# Shaping a minibinder for a HlyD family secretion protein

The target is a HlyD family secretion protein from Enterobacterales: MKFLTKVTALIAAVLSLSGCDNASSSGFSGYANGDFIYLSHSSTEKIDQILVSKGSSVKKGQTLVIMEGFSSANSLSISEKNYQAELALLRNMESGERPEELAIIRSRLEQAKSAASVAKIHRDRNRELYESEVISKLDWDTIKADYAQKNAQVNELSNQLKARELPARKEQIHSQKLRVESARLQFEKAKWNTQQNTIIAPQDAVVFDIIYRAGERPLAGNPIISLLPPQNIKVRFFVPENQLGSVALERKVNFLCDGCPASLTGHINYISAQAEYSPPVIYSTARREKLLFMAEAAPDDKSALALKLGQPVEVRPVADE

The starting minibinder has 63 residues: DSFKLDIFIKGKKGPVVIIIYYQNGRYTIFYRGKEIPVEENSEEAALEILKKLLLEFIKEQNQ

Folding the sequences together gives this model.
Amino acid sequence: MKFLTKVTALIAAVLSLSGCDNASSSGFSGYANGDFIYLSHSSTEKIDQILVSKGSSVKKGQTLVIMEGFSSANSLSISEKNYQAELALLRNMESGERPEELAIIRSRLEQAKSAASVAKIHRDRNRELYESEVISKLDWDTIKADYAQKNAQVNELSNQLKARELPARKEQIHSQKLRVESARLQFEKAKWNTQQNTIIAPQDAVVFDIIYRAGERPLAGNPIISLLPPQNIKVRFFVPENQLGSVALERKVNFLCDGCPASLTGHINYISAQAEYSPPVIYSTARREKLLFMAEAAPDDKSALALKLGQPVEVRPVADE
Amino acid sequence: DSFKLDIFIKGKKGPVVIIIYYQNGRYTIFYRGKEIPVEENSEEAALEILKKLLLEFIKEQNQ
């Protein structure tokens, strides 16, 4: 039911019309092949800018597409301000009351200390008079009570000052630290989301196609740009079983193709362990004349740029040694 | 959702190579080092192009 099934049927029908191969060649038959990298965005968003054109060379990390990011930029600003607000609250909890408010209480405390000091002196002078029976018990009790009242006022204001100088309770500070950390994490998430609005090149490559234009809104996951890195270009070729001894990993090869520069070179980087078709390849030399082993060669960087996808290529191992 | 198909067929006058790329509803076909546009980006359009290319190959084998 798949596209492969329909293609297989089509090829089988067509090949019933073809003749035998009479071609003669001193190299292995193959073709240039390549794997595109398709770049997309994870959500459906409008494209703000496309910074490259078809055929451009790009470097790893280069910005290729800017998606519209007004909403994510607003969320980033909001989360940053929330984080700063929570951090400011923590600082306030750790520092206690304002200096001006404390200064009012300190002034009242100094006034109360002065009043108690006077009352203490008055009490101390009259103790001897009471002990000498110069003043009544009632008078002495009144003088003691006055000092006690003045001293209680000092203690009250002193305790008020201590309470207002203390930072928030340790558990309240701990709770606020957790809120600060939560807000920081939300800010980092918003920052990461904003960074996702730029599509960058994952490696050095050539821009093969630009599928959308600025102002369009591709669905999430739909390719926007396709790249072809030079390292994704390879030459697949087929080695008859009786010639496997002439190929080896890392062996240098020349590539020959119609309309190609004369000096295309590369090296073998893969040899199949078994005779097989290239999967998922629709393929018919099904005359069972001989087994072919698939091999791949990686072209040199300059050679990769000259090879065209789907181009027939003859591969020749470099002679010597 | 993607796939790639390589079609390699030996012939009297050299091989024919057709590479079909599919990515999320978009077909791209390469033939003899040239991109062949798939106007409607449909499976039917891709199959029609493939049929035409294979028939062209057969005509070349018979000349």

The binder's three strands meet a target surface that mixes rings (Tyr31, Phe36, Phe208) with polar groups (Asn33, Asp35, Arg236). Its helix lies against the target's largely hydrophobic N-terminal helix. Every structure and effect on binding here is computed, not measured. Each design is compared with its parent, the best design so far.

## 1. K4R/F8Y/I19L/Y27L

Does K4R/F8Y/I19L/Y27L improve or worsen binding?

It greatly worsens predicted binding. In the parent, binder Lys4 pairs with target Asp35, Phe8 and Ile19 meet target Tyr31, and Tyr27 rests on target Phe3. A hydroxyl at position 8 may crowd the surrounding target rings, but the variant has no reliable pose to check. The starting design stays.

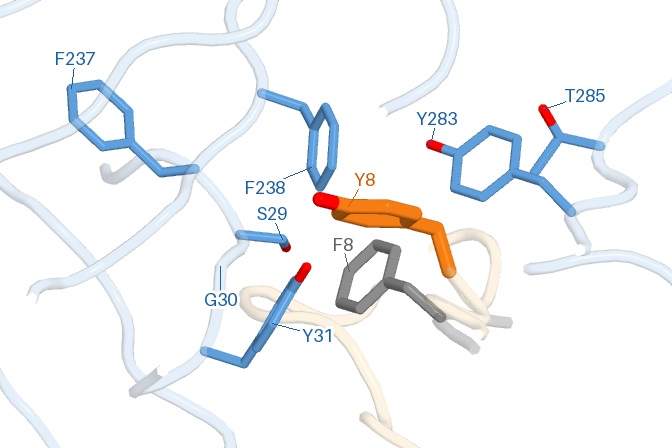
F8Y overlaid on the parent's pose near target Tyr31, Phe238 and Tyr283, with the old side chain gray, the new one orange and target residues blue. The close-ups each come from a single predicted structure, whose polar contacts are dashed; the text counts only contacts that most of the models share.

## 2. D6E/V16F

Is D6E/V16F an upgrade?

Yes, a predicted upgrade. Like Asp6, binder Glu6 hydrogen-bonds to target Tyr31 and forms a salt bridge with Arg236. It also bonds to target Asn33, probably thanks to its longer reach. Neither Val16 nor Phe16 steadily touches the target, though an indirect contribution is possible. Both substitutions carry forward.

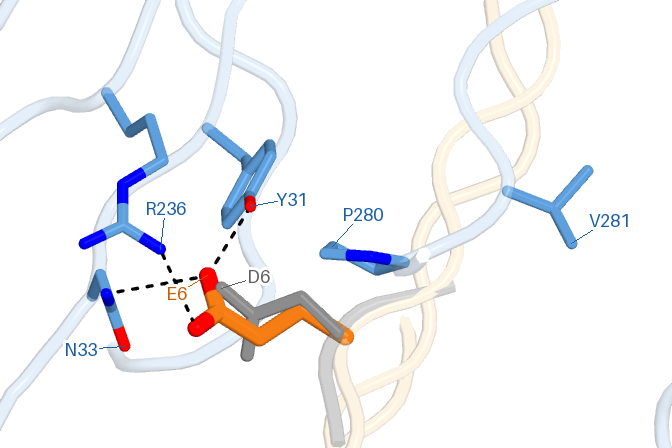
D6E beside target Tyr31, Asn33 and Arg236.

## 3. K4L/L5F/E6D/G33F

Any binding penalty from K4L/L5F/E6D/G33F?

Yes, a heavy predicted penalty. Leucine cannot reproduce binder Lys4's polar bonds to target Asn33, Gly34 and Asp35, and position 6 returns to the shorter acid. The phenylalanines add bulk near target Val7 and Gly310. Any of these could explain why no dependable pose emerges, and none is kept.

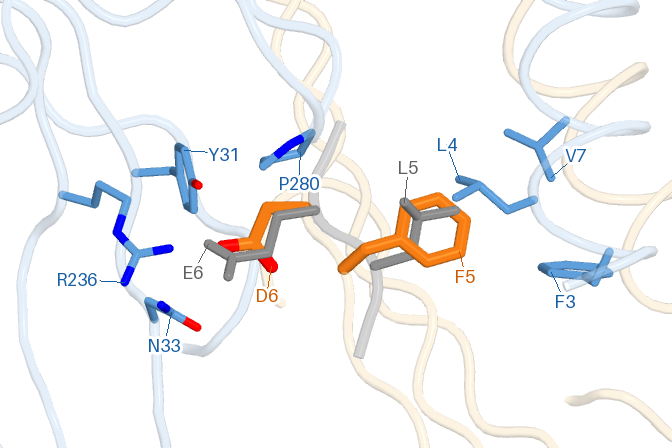
E6D and L5F overlaid on the parent's pose near target Leu4, Val7, Asn33 and Arg236.

## 4. V17W/N62H

If we make V17W/N62H, do we lose affinity?

Yes, predicted affinity falls steeply, so the parent stays. Binder Val17 fits against target Tyr31, Gly310 and Pro312, whereas Asn62 only grazes target Ser18. An oversized tryptophan is the likelier cause, though the variant's placement is uncertain.

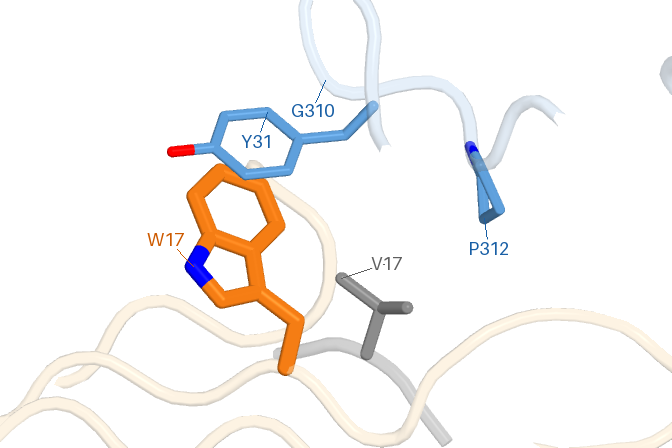
V17W beside target Tyr31, Gly310 and Pro312.

## 5. V17A/F30I

Could V17A/F30I strengthen the binder's grip?

No, it is expected to weaken it greatly. Alanine shortens binder Val17 beside target Tyr31, and isoleucine removes the Phe30 ring that lies against target Phe36, Phe208 and Leu309. Both patches may be left underfilled, although there is no convincing pose to confirm this. The pair is dropped.

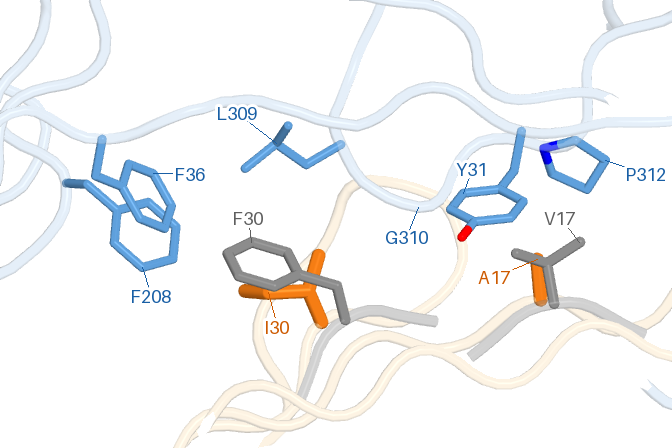
F30I and V17A among target Tyr31, Phe36, Phe208 and Leu309.

## 6. E6L/I58L

Frankly, is E6L/I58L bad news for binding?

Yes, modelled binding suffers badly, and the parent stands. Leucine cannot make binder Glu6's hydrogen bonds or salt bridge. That seems more serious than reshaping Ile58, a helix residue touching target Leu15 and Ser18, but the new contacts are unresolved.

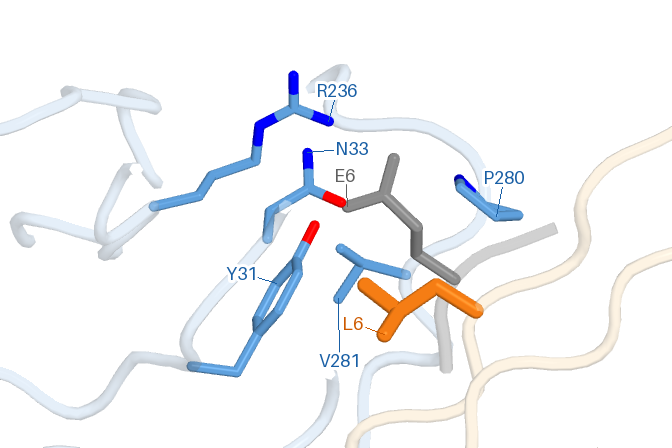
E6L beside target Tyr31, Asn33 and Arg236.

## 7. G33D/E43R/L47W/L54K

Does G33D/E43R/L47W/L54K help or hurt binding?

It hurts predicted binding severely. On the binder's helix, Glu43 pairs with target Lys6, which arginine could repel. Trp47 adds bulk by target Phe3, and Lys54 puts charge where leucine meets target Leu10, Ile11 and Val14. Binder Asp33 also replaces a flexible loop glycine. With no clear pose, the cause stays open, and the design is discarded.

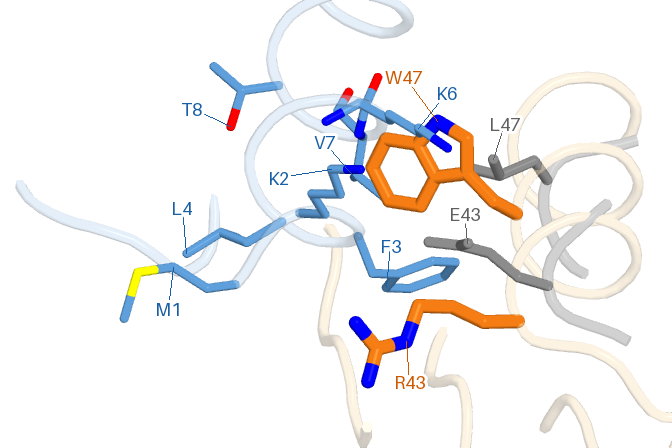
L47W and E43R overlaid on the parent's pose near target Phe3 and Lys6.

## 8. E6R/L47F

Is E6R/L47F a step up?

No, it is a large predicted step down, and neither substitution is kept. Binder position 6 turns positive beside target Arg236, plausibly exchanging attraction for repulsion. Phe47 may also fit less well than leucine against target Phe3 and Lys6. The variant cannot be placed reliably.

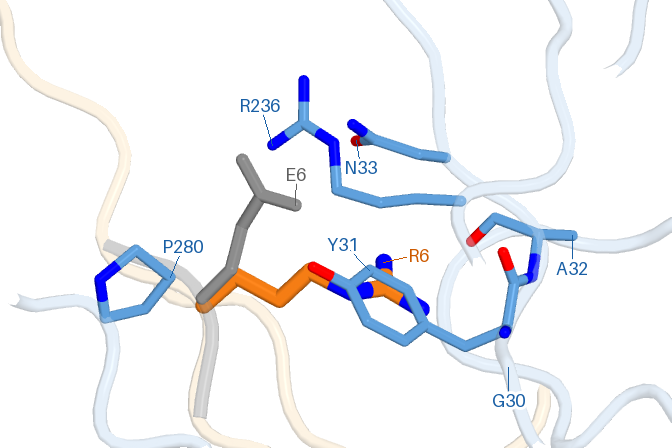
E6R overlaid on the parent's pose near target Tyr31, Asn33 and Arg236.

## 9. L5R/G11L/K12N/E43R

Does L5R/G11L/K12N/E43R carry a binding cost?

Yes, a large computed cost, so the parent remains. Arginine replaces both binder Leu5, which touches hydrophobic target Leu4 and Val7, and Glu43, the partner of target Lys6. These charges look more disruptive than changing loop residues 11 and 12, which only brush the target, but no firm pose settles it.

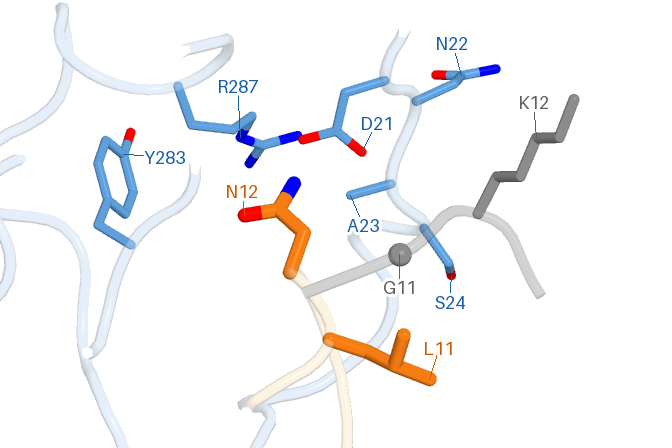
K12N and G11L overlaid on the parent's pose near target Asp21 and Ala23.

## 10. I7K/G11Q/F30Y/K51Y

Do we give up affinity with I7K/G11Q/F30Y/K51Y?

Yes, predicted affinity drops sharply. Binder Lys7 brings charge where isoleucine meets target Ile11, and Tyr30 adds a hydroxyl by target Phe36 and Phe208. Burying either group could be costly. Tyr51 replaces a lysine lying on target Leu10, while Gln11 alters a peripheral loop. The resulting contacts are uncertain, and nothing carries forward.

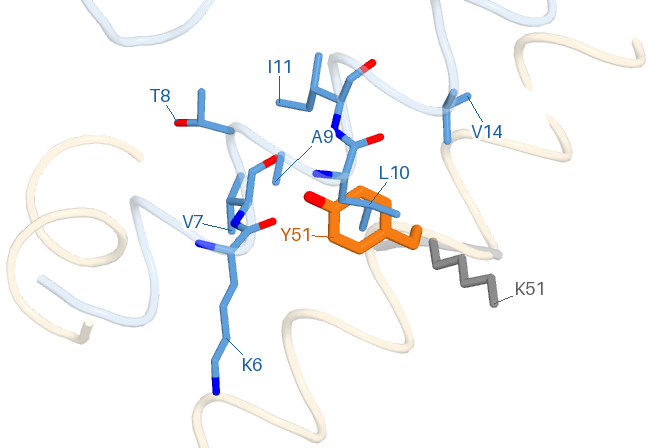
K51Y overlaid on the parent's pose near target Lys6 and Leu10.

## 11. E6Q/Y31F

Might E6Q/Y31F boost binding?

No, it is predicted to reduce binding greatly, so the parent stays. Glutamine has binder Glu6's length but lacks the charge to pair with target Arg236. The binder's own Tyr31 only skims target Gly310, making the lost charge the main suspect, though no trustworthy pose shows this.

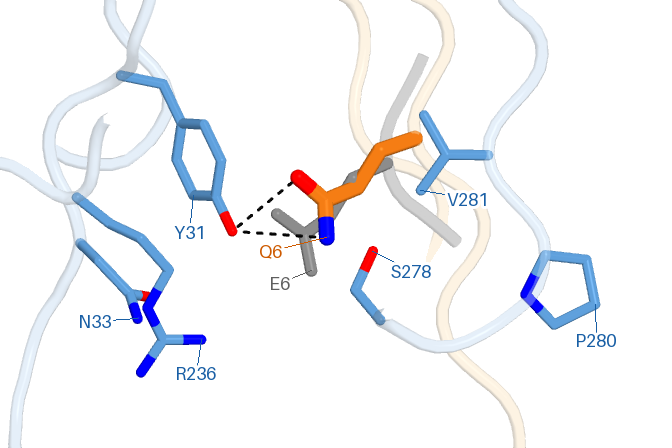
E6Q beside target Tyr31, Asn33 and Arg236.

## 12. G11L/Y31F

Honestly, does G11L/Y31F spell trouble?

No, good news: predicted binding rises, and this becomes the parent. Binder Leu11 brushes target Asp21 where glycine brushes Ala23, and Phe31 makes no steady contact, so direct contacts explain little. Elsewhere, binder Lys10 now meets target Ser29, and Gly33 gains a backbone hydrogen bond to target Gly310. Since Y31F is tolerated here, E6Q probably accounts for design 11.

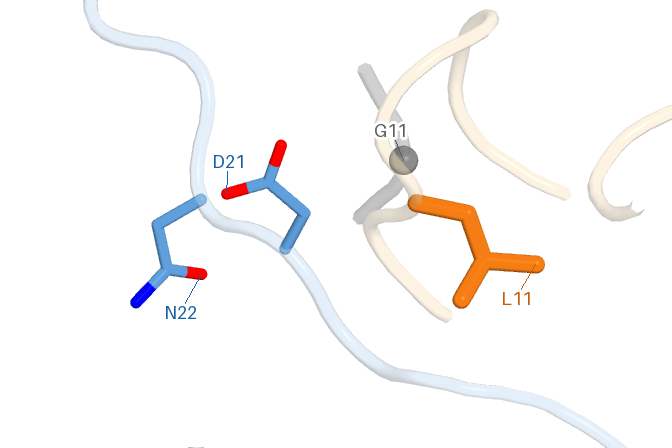
G11L beside target Asp21 and Asn22.

## 13. Y21F/R26I/K51D/L54I

Can you tell me whether Y21F/R26I/K51D/L54I improves or worsens binding to the target?

It improves predicted binding. Binder Phe21 gives up tyrosine's hydrogen bond to the target Gly34 backbone but nestles against Gly34, Phe36 and Leu309. Ile26 loses arginine's salt bridge to target Asp209, keeps Ile211 and adds Pro223.

On the helix, binder Asp51 trades contact with target Leu10 for a salt bridge to Lys6. Position 54 shifts from target Leu10, Ile11 and Val14 to Lys6 and Leu10. The new packing and charge pair may outweigh the lost bonds, but no substitution can be singled out. All four carry forward.

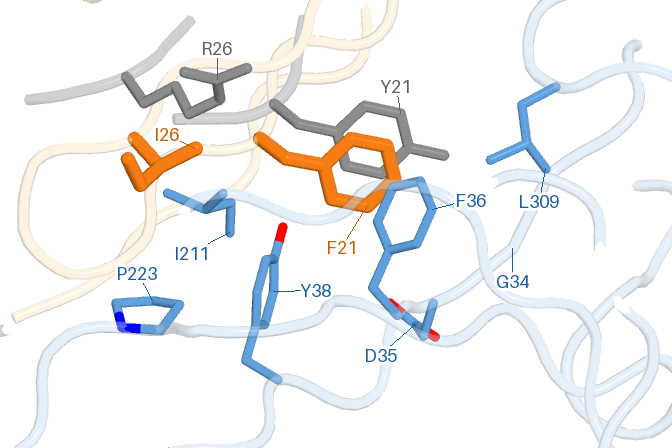
Y21F and R26I among target Gly34, Phe36, Ile211 and Pro223.

## 14. K10L/F21W

Does K10L/F21W count as an upgrade?

No, it is a major predicted downgrade and is dropped. Binder Leu10 still touches target Ser29 but loses lysine's hydrogen bond to it. Trp21 keeps target Phe36 and Leu309 but leaves Gly34. Binder Arg32 also loses its backbone bond to target Gly310, perhaps because the larger ring shifts the sheet.

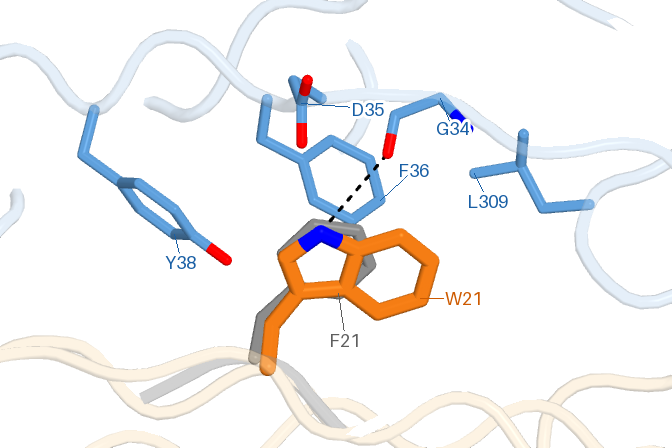
F21W beside target Gly34, Phe36 and Leu309.

## 15. I7M/N24D

Would I7M/N24D cost us affinity?

Yes, computed affinity falls a long way, and the parent is retained. Binder Ile7 sits against target Val7 and Leu10, while Asn24 hydrogen-bonds to the target Gly221 backbone. Flexible methionine may pack less well, and aspartate lacks asparagine's hydrogen-bond donor. Without a secure pose, both explanations remain tentative.

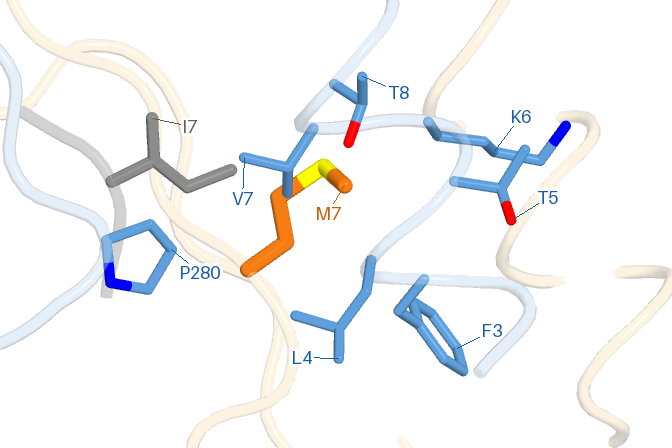
I7M overlaid on the parent's pose near target Leu4 and Val7.

## What does this target want from a binder?

Design 13 is the best overall, with far better predicted binding than the start and a confidently modelled interface. It carries D6E/G11L/V16F/Y21F/R26I/Y31F/K51D/L54I: DSFKLEIFIKLKKGPFVIIIFYQNGIYTIFFRGKEIPVEENSEEAALEILDKLILEFIKEQNQ

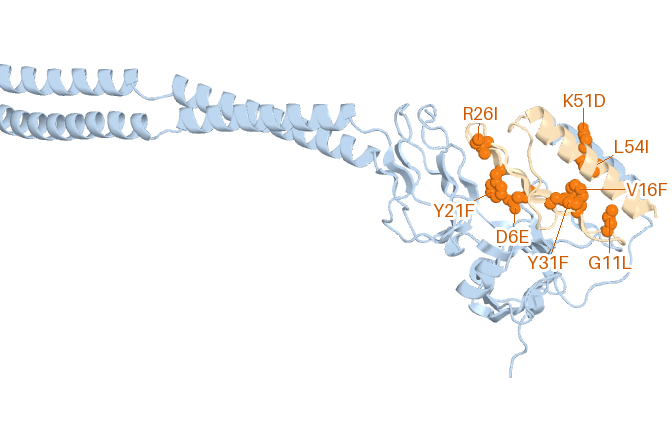
The final complex, with the target pale blue, the binder pale orange and side chains that differ from the start as orange spheres.

Substitutions always come in groups here, so preferences at single positions are inferences. The predictions most consistently favor an acid at binder position 6, preferably glutamate, reaching target Tyr31, Asn33 and Arg236. Binder Lys4, Lys10 and Asn24 supply further polar links to target Asp35, Ser29 and Gly221, respectively.

Around these, the predictions favor closely fitted hydrophobic side chains: binder Phe8, Val17 and Ile19 around target Tyr31, Phe21 and Phe30 against target Phe36 and Leu309, and Ile26 by target Ile211. The target's N-terminal helix is matched by nonpolar residues at binder positions 5, 7, 47 and 54, with an acid facing target Lys6.

The predictions disfavor designs that neutralize or reverse the charge at binder position 6, greatly resize Val17, put tryptophan at 21, or place positive charges against the target's N-terminal helix.